The target was GlnK, a nitrogen regulatory protein of Escherichia coli. Its binding site centred on an extended strand that offered backbone hydrogen bonds to a partner, with hydrophobic patches and positively charged side chains nearby.

Target sequence: MKLVTVIIKPFKLEDVREALSSIGIQGLTVTEVKGFGRQKGHAELYRGAEYSVNFLPKVKIDVAIADDQLDEVIDIVSKAAYTGKIGDGKIFVAELQRVIRIRTGEADEAAL

Starting minibinder, 87 residues: MTEAQRQILDVFDELVKETGNAYIVYLEFDEKLKKYSAEFYEFLVDDKSPKPVTLLRADRLAEDGQSYFDTEEDVLEAMKKYIEENR

Predicted starting complex, target first:
């Protein structure tokens, strides 16, 4: 079992959600986050509040999947989030020791 | 700074007066395509909140499904249209 964490540009959220849905992955968690990093090769045109332009809004998506889904999830998420520009984000993959569905007590693969 | 970039900021100055929100455009020239692209962001600003900045809108600017523009003036016009359509 894998926990796949995706950090992407906010305007790619719907594309990634639709891509995951297309392979039967409906359950995901979304968190609004800020990413630190310098973006090079562009003009930053800014007005309003004086916040750091180096901390940009990103979206973090967490999804628990079976091991045999991993390569397909990486492929469809990478394609869906892609612009080719700096800040397209990253996919992090972690091993899950246990998964429990709170409502039913279903465990591990049965809880996905 | 280019005249188109100054006009983008002028649009933002008017939006800030109207909404009190914050606005960013990341404008990039693609050296391979010799074209421009842009990402637009709008933030709600609440200086009394522990999280004083909340994302309201974020988009890659596009016109007729095209996200690359020949000129910065084309980017400006696409941004104006995007703002009007998403009021």
């Amino acid at each position: 079992m894998k926990l796949v964490t995706v950090i992407i540009k906010p305007f790619k959220l719907e594309d990634v959600r639709e891509a995951l849905s297309s392979i039967g992955i409906q359950g995901l968690t979304v968190t609004e986050v800020k990413g630190f990093g310098r973006q090079k090769g562009h003009a930053e045109l800014y007005r309003g509040a004086e916040y750091s332009v180096n901390f940009l809004p990103k979206v973090k998506i967490d999804v628990a999947i079976a091991d045999d889904q991993l390569d397909e999830v990486i492929d469809i998420v990478s394609k869906a989030a892609y612009t080719g520009k700096i800040g397209d984000g990253k996919i992090f993959v972690a091993e899950l020791q246990r998964v429990i569905r709170i409502r039913t007590g279903e465990a591990d693969e049965a809880a996905l | 700074m280019t005249e188109a970039q100054r006009q983008i900021l002028d649009v933002f100055d008017e939006l800030v007066k109207e909404t009190g929100n914050a606005y960013i455009v990341y404008l990039e020239f693609d050296e391979k395509l010799k074209k421009y692209s842009a990402e637009f962001y709008e933030f709600l600003v609440d200086d009394k909140s522990p999280k004083p900045v909340t994302l309201l809108r974020a988009d890659r600017l596009a016109e007729d499904g095209q996200s690359y523009f020949d000129t910065e003036e084309d980017v400006l016009e696409a941004m104006k249209k995007y703002i009007e359509e998403n009021r």

All structures and effects on binding described here came from computational prediction, and none was measured.

In the starting design, Y23, V25 and L27 of the binder's first strand paired with the backbone of target R47, L45 and A43. The binder's first helix covered target L45 and R47, while its second and third strands reached target K9, P10, F11 and P57. Every mutation below was made in the binder, on the running best.

## Round 1: Q5I and Y68W

Q5I in the first helix and Y68W in a loop were together expected to reduce affinity greatly. Binder Q5 had rested against target L45, and binder Y68 against target K85. The variant could not be placed reliably on the target, so there were no new contacts to explain the loss. The starting design remained the running best.

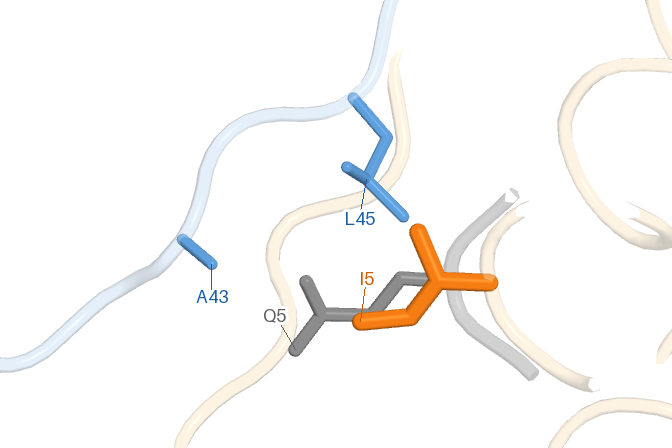
Q5I near target A43 and L45, with the old side chain gray, the new one orange and target residues blue. These views use one predicted model apiece and draw its polar contacts as dashes; the text counts only contacts that most of the models share.

## Round 2: T54S and D59Q

The third-strand mutations T54S and D59Q left predicted affinity about the same and were not kept. Both lay at the margin of the interface: S54 only grazed target E32, where threonine had made no stable contact, and position 59 brushed target F11 before and after. Binder L55 gained a backbone hydrogen bond to target E32, while binder E39 lost its packing against target K9.

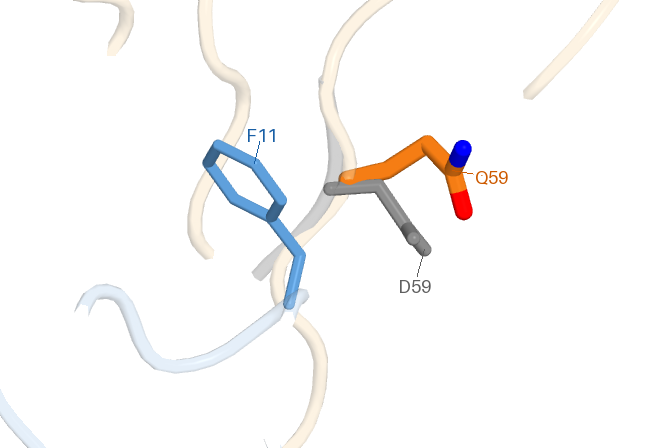
D59Q beside target F11.

## Round 3: D59Q and R60E

Pairing D59Q with its neighbour R60E was expected to enhance affinity, and both entered the running best. Like the arginine, E60 lay against target F11, but it also formed a salt bridge with target K85. That lysine lost its bridge to binder D30 and gained contacts with binder S37 and S67. Reversing a positive charge near a lysine plausibly helped, since Q59 stayed peripheral, although R60E was never tested alone.

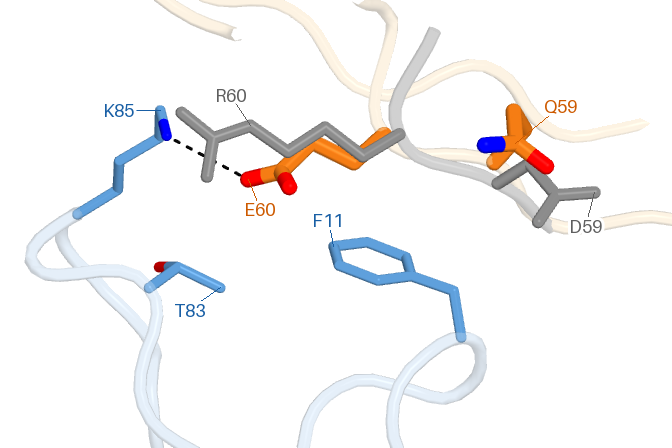
R60E and D59Q with target F11, T83 and K85.

## Round 4: E28N and A58W

With E28N in the first strand and A58W in the third, predicted affinity fell sharply, and both were discarded. Binder E28 had touched target I86, and binder A58 had sat against target P10. Tryptophan may have been too large for the alanine's space, but without a trustworthy model of the complex, the cause stayed uncertain.

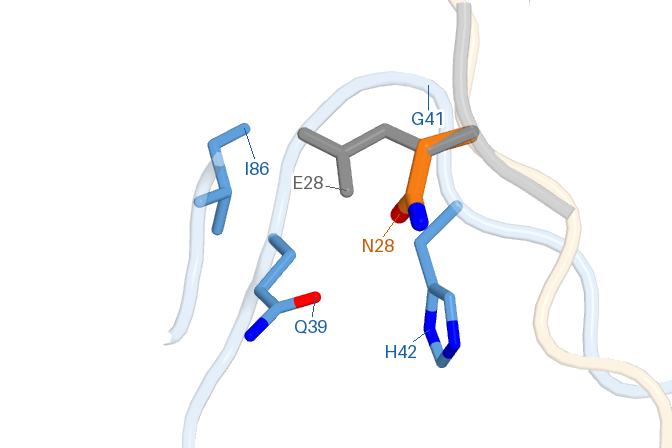
E28N among target Q39, G41, H42 and I86.

## Round 5: N21D, E39T, P52I and S67T

The loop mutations N21D, P52I and S67T, combined with E39T in the second strand, were expected to reduce affinity. Loop contacts changed little: D21 stayed marginal, I52 had no lasting contact, and T67 kept the hydrogen bond to target K85. The short, neutral T39 still met target F11 but gave up the salt bridge to target K9, a likely cost. None was retained.

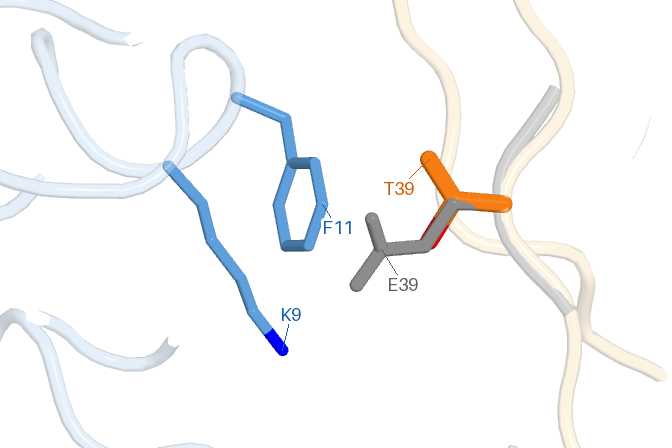
E39T next to target K9 and F11.

## Round 6: F12M, A22S and Y26T

F12M in the helix, with A22S and Y26T in the first strand, was expected to enhance affinity. Flexible M12 covered target L45, Y46 and R47, as phenylalanine had. S22 traded contact with target G48 for Y46, and its hydroxyl bonded to the backbone of target A49. The smaller T26 kept target H42 and L56 but released E44 and P57. The new hydrogen bond may have contributed, but credit belonged to the trio, which joined the running best.

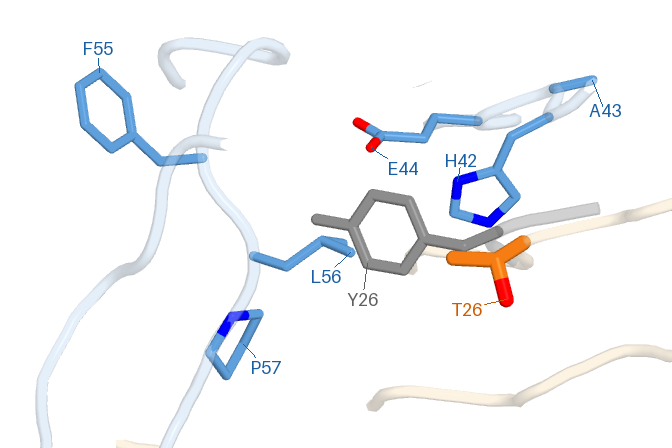
Y26T with target H42, E44, L56 and P57.

## Round 7: E28W, E60Q and S67D

Little change in affinity was expected from E28W, E60Q and S67D, and the running best stood. The broad W28 ring spread over target G41, H42, K85 and I86 but lost glutamate's hydrogen bond to the I86 backbone. Meanwhile, the salt bridge to target K85 moved from binder position 60 to D67. Gains and losses apparently cancelled.

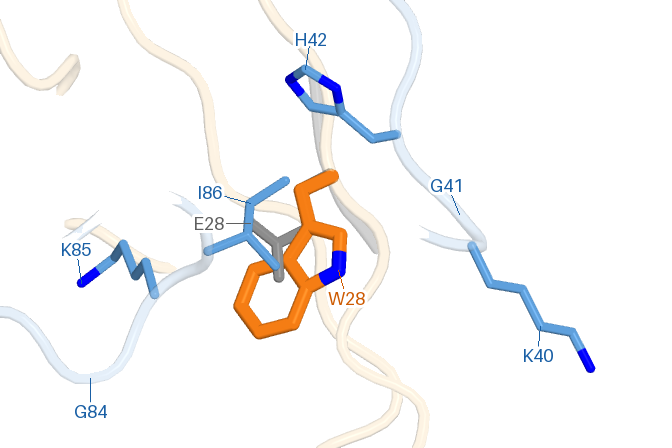
W28, from the E28W mutation, with target G41, H42, K85 and I86.

## Round 8: Y23F and T26Y

Two first-strand mutations, Y23F and T26Y, were expected to reduce affinity and were set aside. F23 preserved the backbone pairing with target R47, and Y26 added contact with target R38 and hydrogen bonds to target E44 and V53. Elsewhere, binder I24 lost target L56, binder F43 lost target Y46, and binder E28 lost its hydrogen bond to target I86. The larger residue at 26 may have gained contacts at its neighbours' expense.

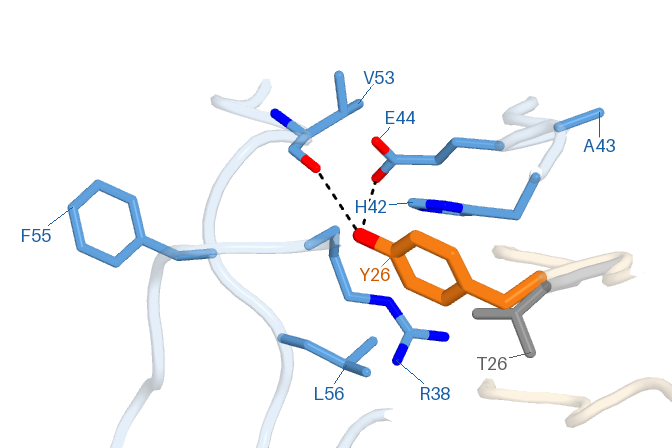
T26Y amid target R38, H42, E44, V53 and L56.

## Round 9: M12I, S22M and E39V

A large reduction in affinity was predicted for M12I, S22M and E39V, so none was carried forward. Branched I12 no longer reached target L45. M22 touched target G48, A49 and Y51 but lacked serine's hydrogen bond, and V39 could not form the salt bridge to target K9. Three parts of the interface thus lost interactions at once, and their shares could not be separated.

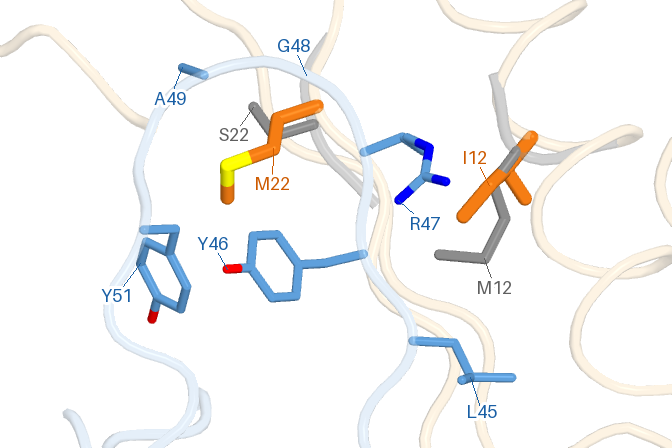
S22M and M12I along target L45 to A49 and Y51.

## Round 10: V25F and Y68D

V25F in the first strand and Y68D in a loop were expected to reduce affinity, leaving the running best unchanged. F25 kept the backbone bond to target L45, although binder Q5 lost contact with that leucine. D68 replaced tyrosine's packing against target K85 with a salt bridge, while binder E60 lost its own. The added acid may simply have competed for the same lysine.

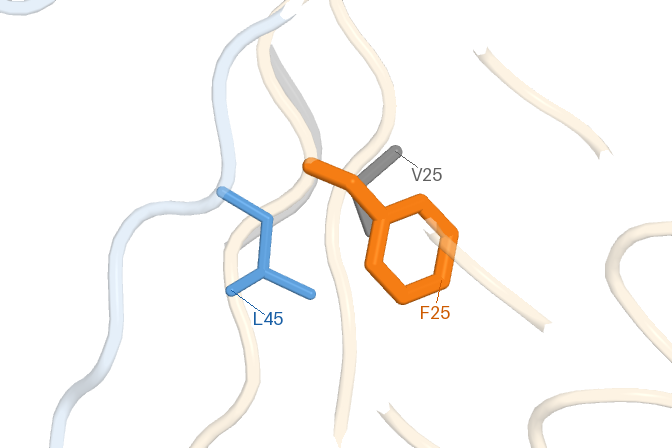
V25F beside target L45.

## Round 11: V53H, A58V, E60F and S67E

Combining V53H, A58V and E60F in the third strand with S67E was expected to reduce affinity substantially. H53 lost valine's contact with target Y51. V58 and F60 both lay against target F11, which binder E39 no longer touched. Target K85 lost its salt bridge from binder position 60 and its hydrogen bond from position 67. Extra hydrophobic bulk seemed a poor substitute for these polar interactions, and the set was dropped.

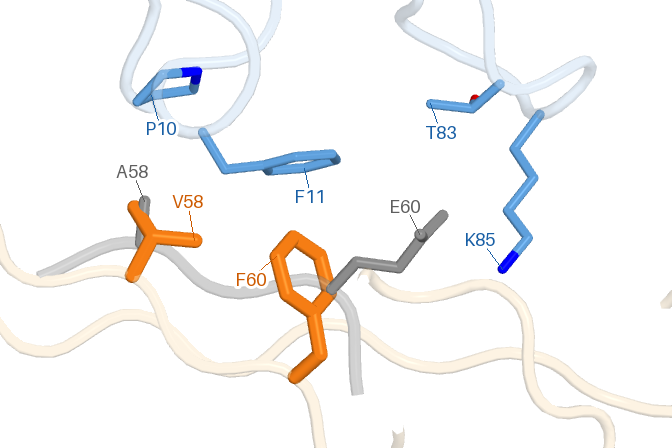
A58V and E60F with target P10, F11, T83 and K85.

## Round 12: Y23F, I24M, T26Y and P50K

Y23F and T26Y returned alongside I24M and the loop mutation P50K, a combination expected to enhance affinity. M24 kept isoleucine's contacts with target Y46 and L56 and extended to Y51 and P57. K50 made a backbone hydrogen bond with target E50, where proline had made no stable contact. F23 added a backbone bond to target Y51, and Y26 bonded to target Q39.

All four entered the running best. Comparison with round 8 showed that I24M, P50K or both made the difference, perhaps because a flexible side chain and a less constrained loop fitted better around target Y51.

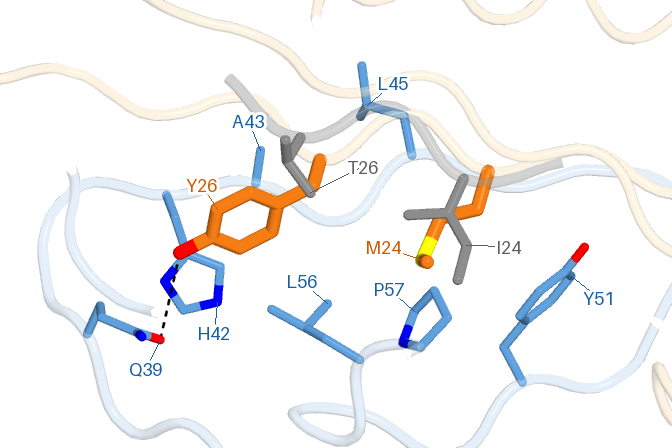
I24M and T26Y with target Q39, H42, Y51, L56 and P57.

## Round 13: S22A and P52I

Affinity was expected to hold roughly steady with S22A and P52I, and neither was adopted. A22 still touched target G48 and A49 but lost serine's packing and hydrogen bond with target Y51. In the loop, I52 kept proline's contact with that tyrosine and added target A49, which may have compensated.

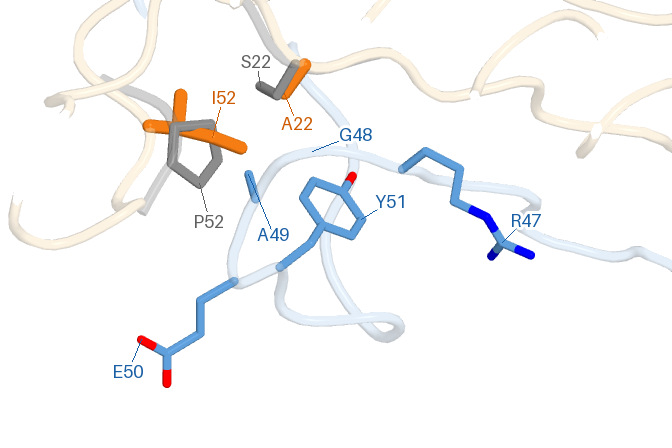
S22A and P52I along target R47 to Y51.

## Round 14: F23Y and E39T

F23Y and E39T were expected to reduce affinity greatly and were not kept. Y23 remained paired with target R47, but binder positions 22, 23 and 24 all lost interactions with target Y51. T39 again gave up the salt bridge to target K9. Either loss could have mattered.

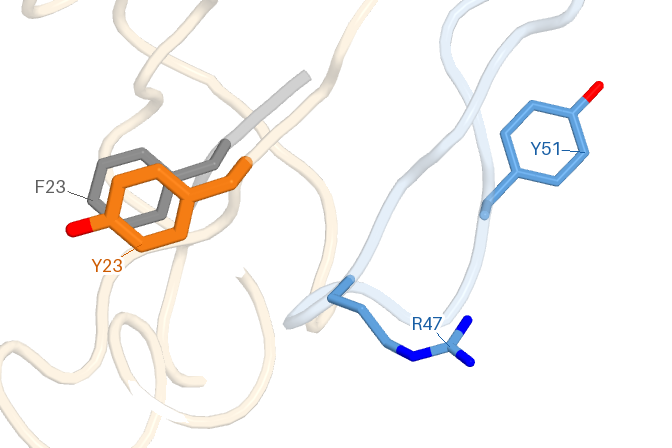
F23Y near target R47 and Y51.

## The resulting design

The overall best came from round 12, with predicted affinity far above that of the start. It carried F12M, A22S, Y23F, I24M, P50K, D59Q and R60E, while position 26 had returned to tyrosine.

Final sequence: MTEAQRQILDVMDELVKETGNSFMVYLEFDEKLKKYSAEFYEFLVDDKSKKPVTLLRAQELAEDGQSYFDTEEDVLEAMKKYIEENR

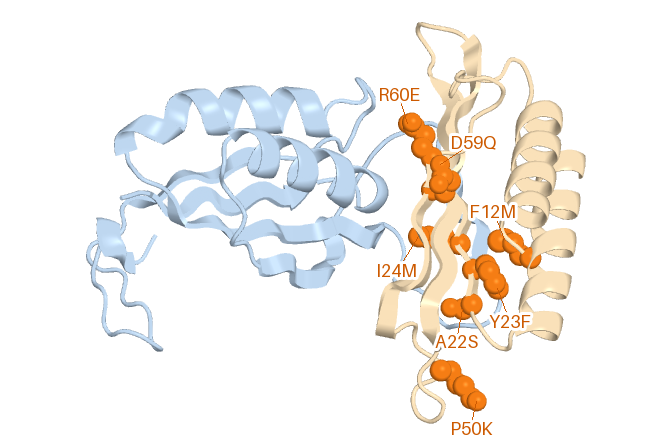
The whole final complex, with the target pale blue, the binder pale orange and side chains that differ from the start as orange spheres.

## What GlnK asked of a binder

The predictions favored a strand paired with the target backbone through binder positions 23, 25, 27 and 29. Beside it, a helix covered target L45 to R47, with unbranched methionine at 12 and an acid at 13 facing the arginine. Around target Y51, the preferred binder combination was a small residue at 22, phenylalanine at 23, methionine at 24 and lysine in place of proline at 50. Whether threonine or tyrosine suited position 26 appeared to depend on its neighbours.

The target's lysines were best served by well-placed acids. Every variant that replaced binder E39 lost the bridge to target K9 and had lower predicted affinity, though always alongside other mutations. Target K85 was well matched by binder E60, S67 and Y68, and aspartate at 67 seemed able to take over the bridge. The predictions argued against neutral residues at 39 and, less certainly, against large aromatics at 25, 58 or 60 and against replacing the tyrosine at 68.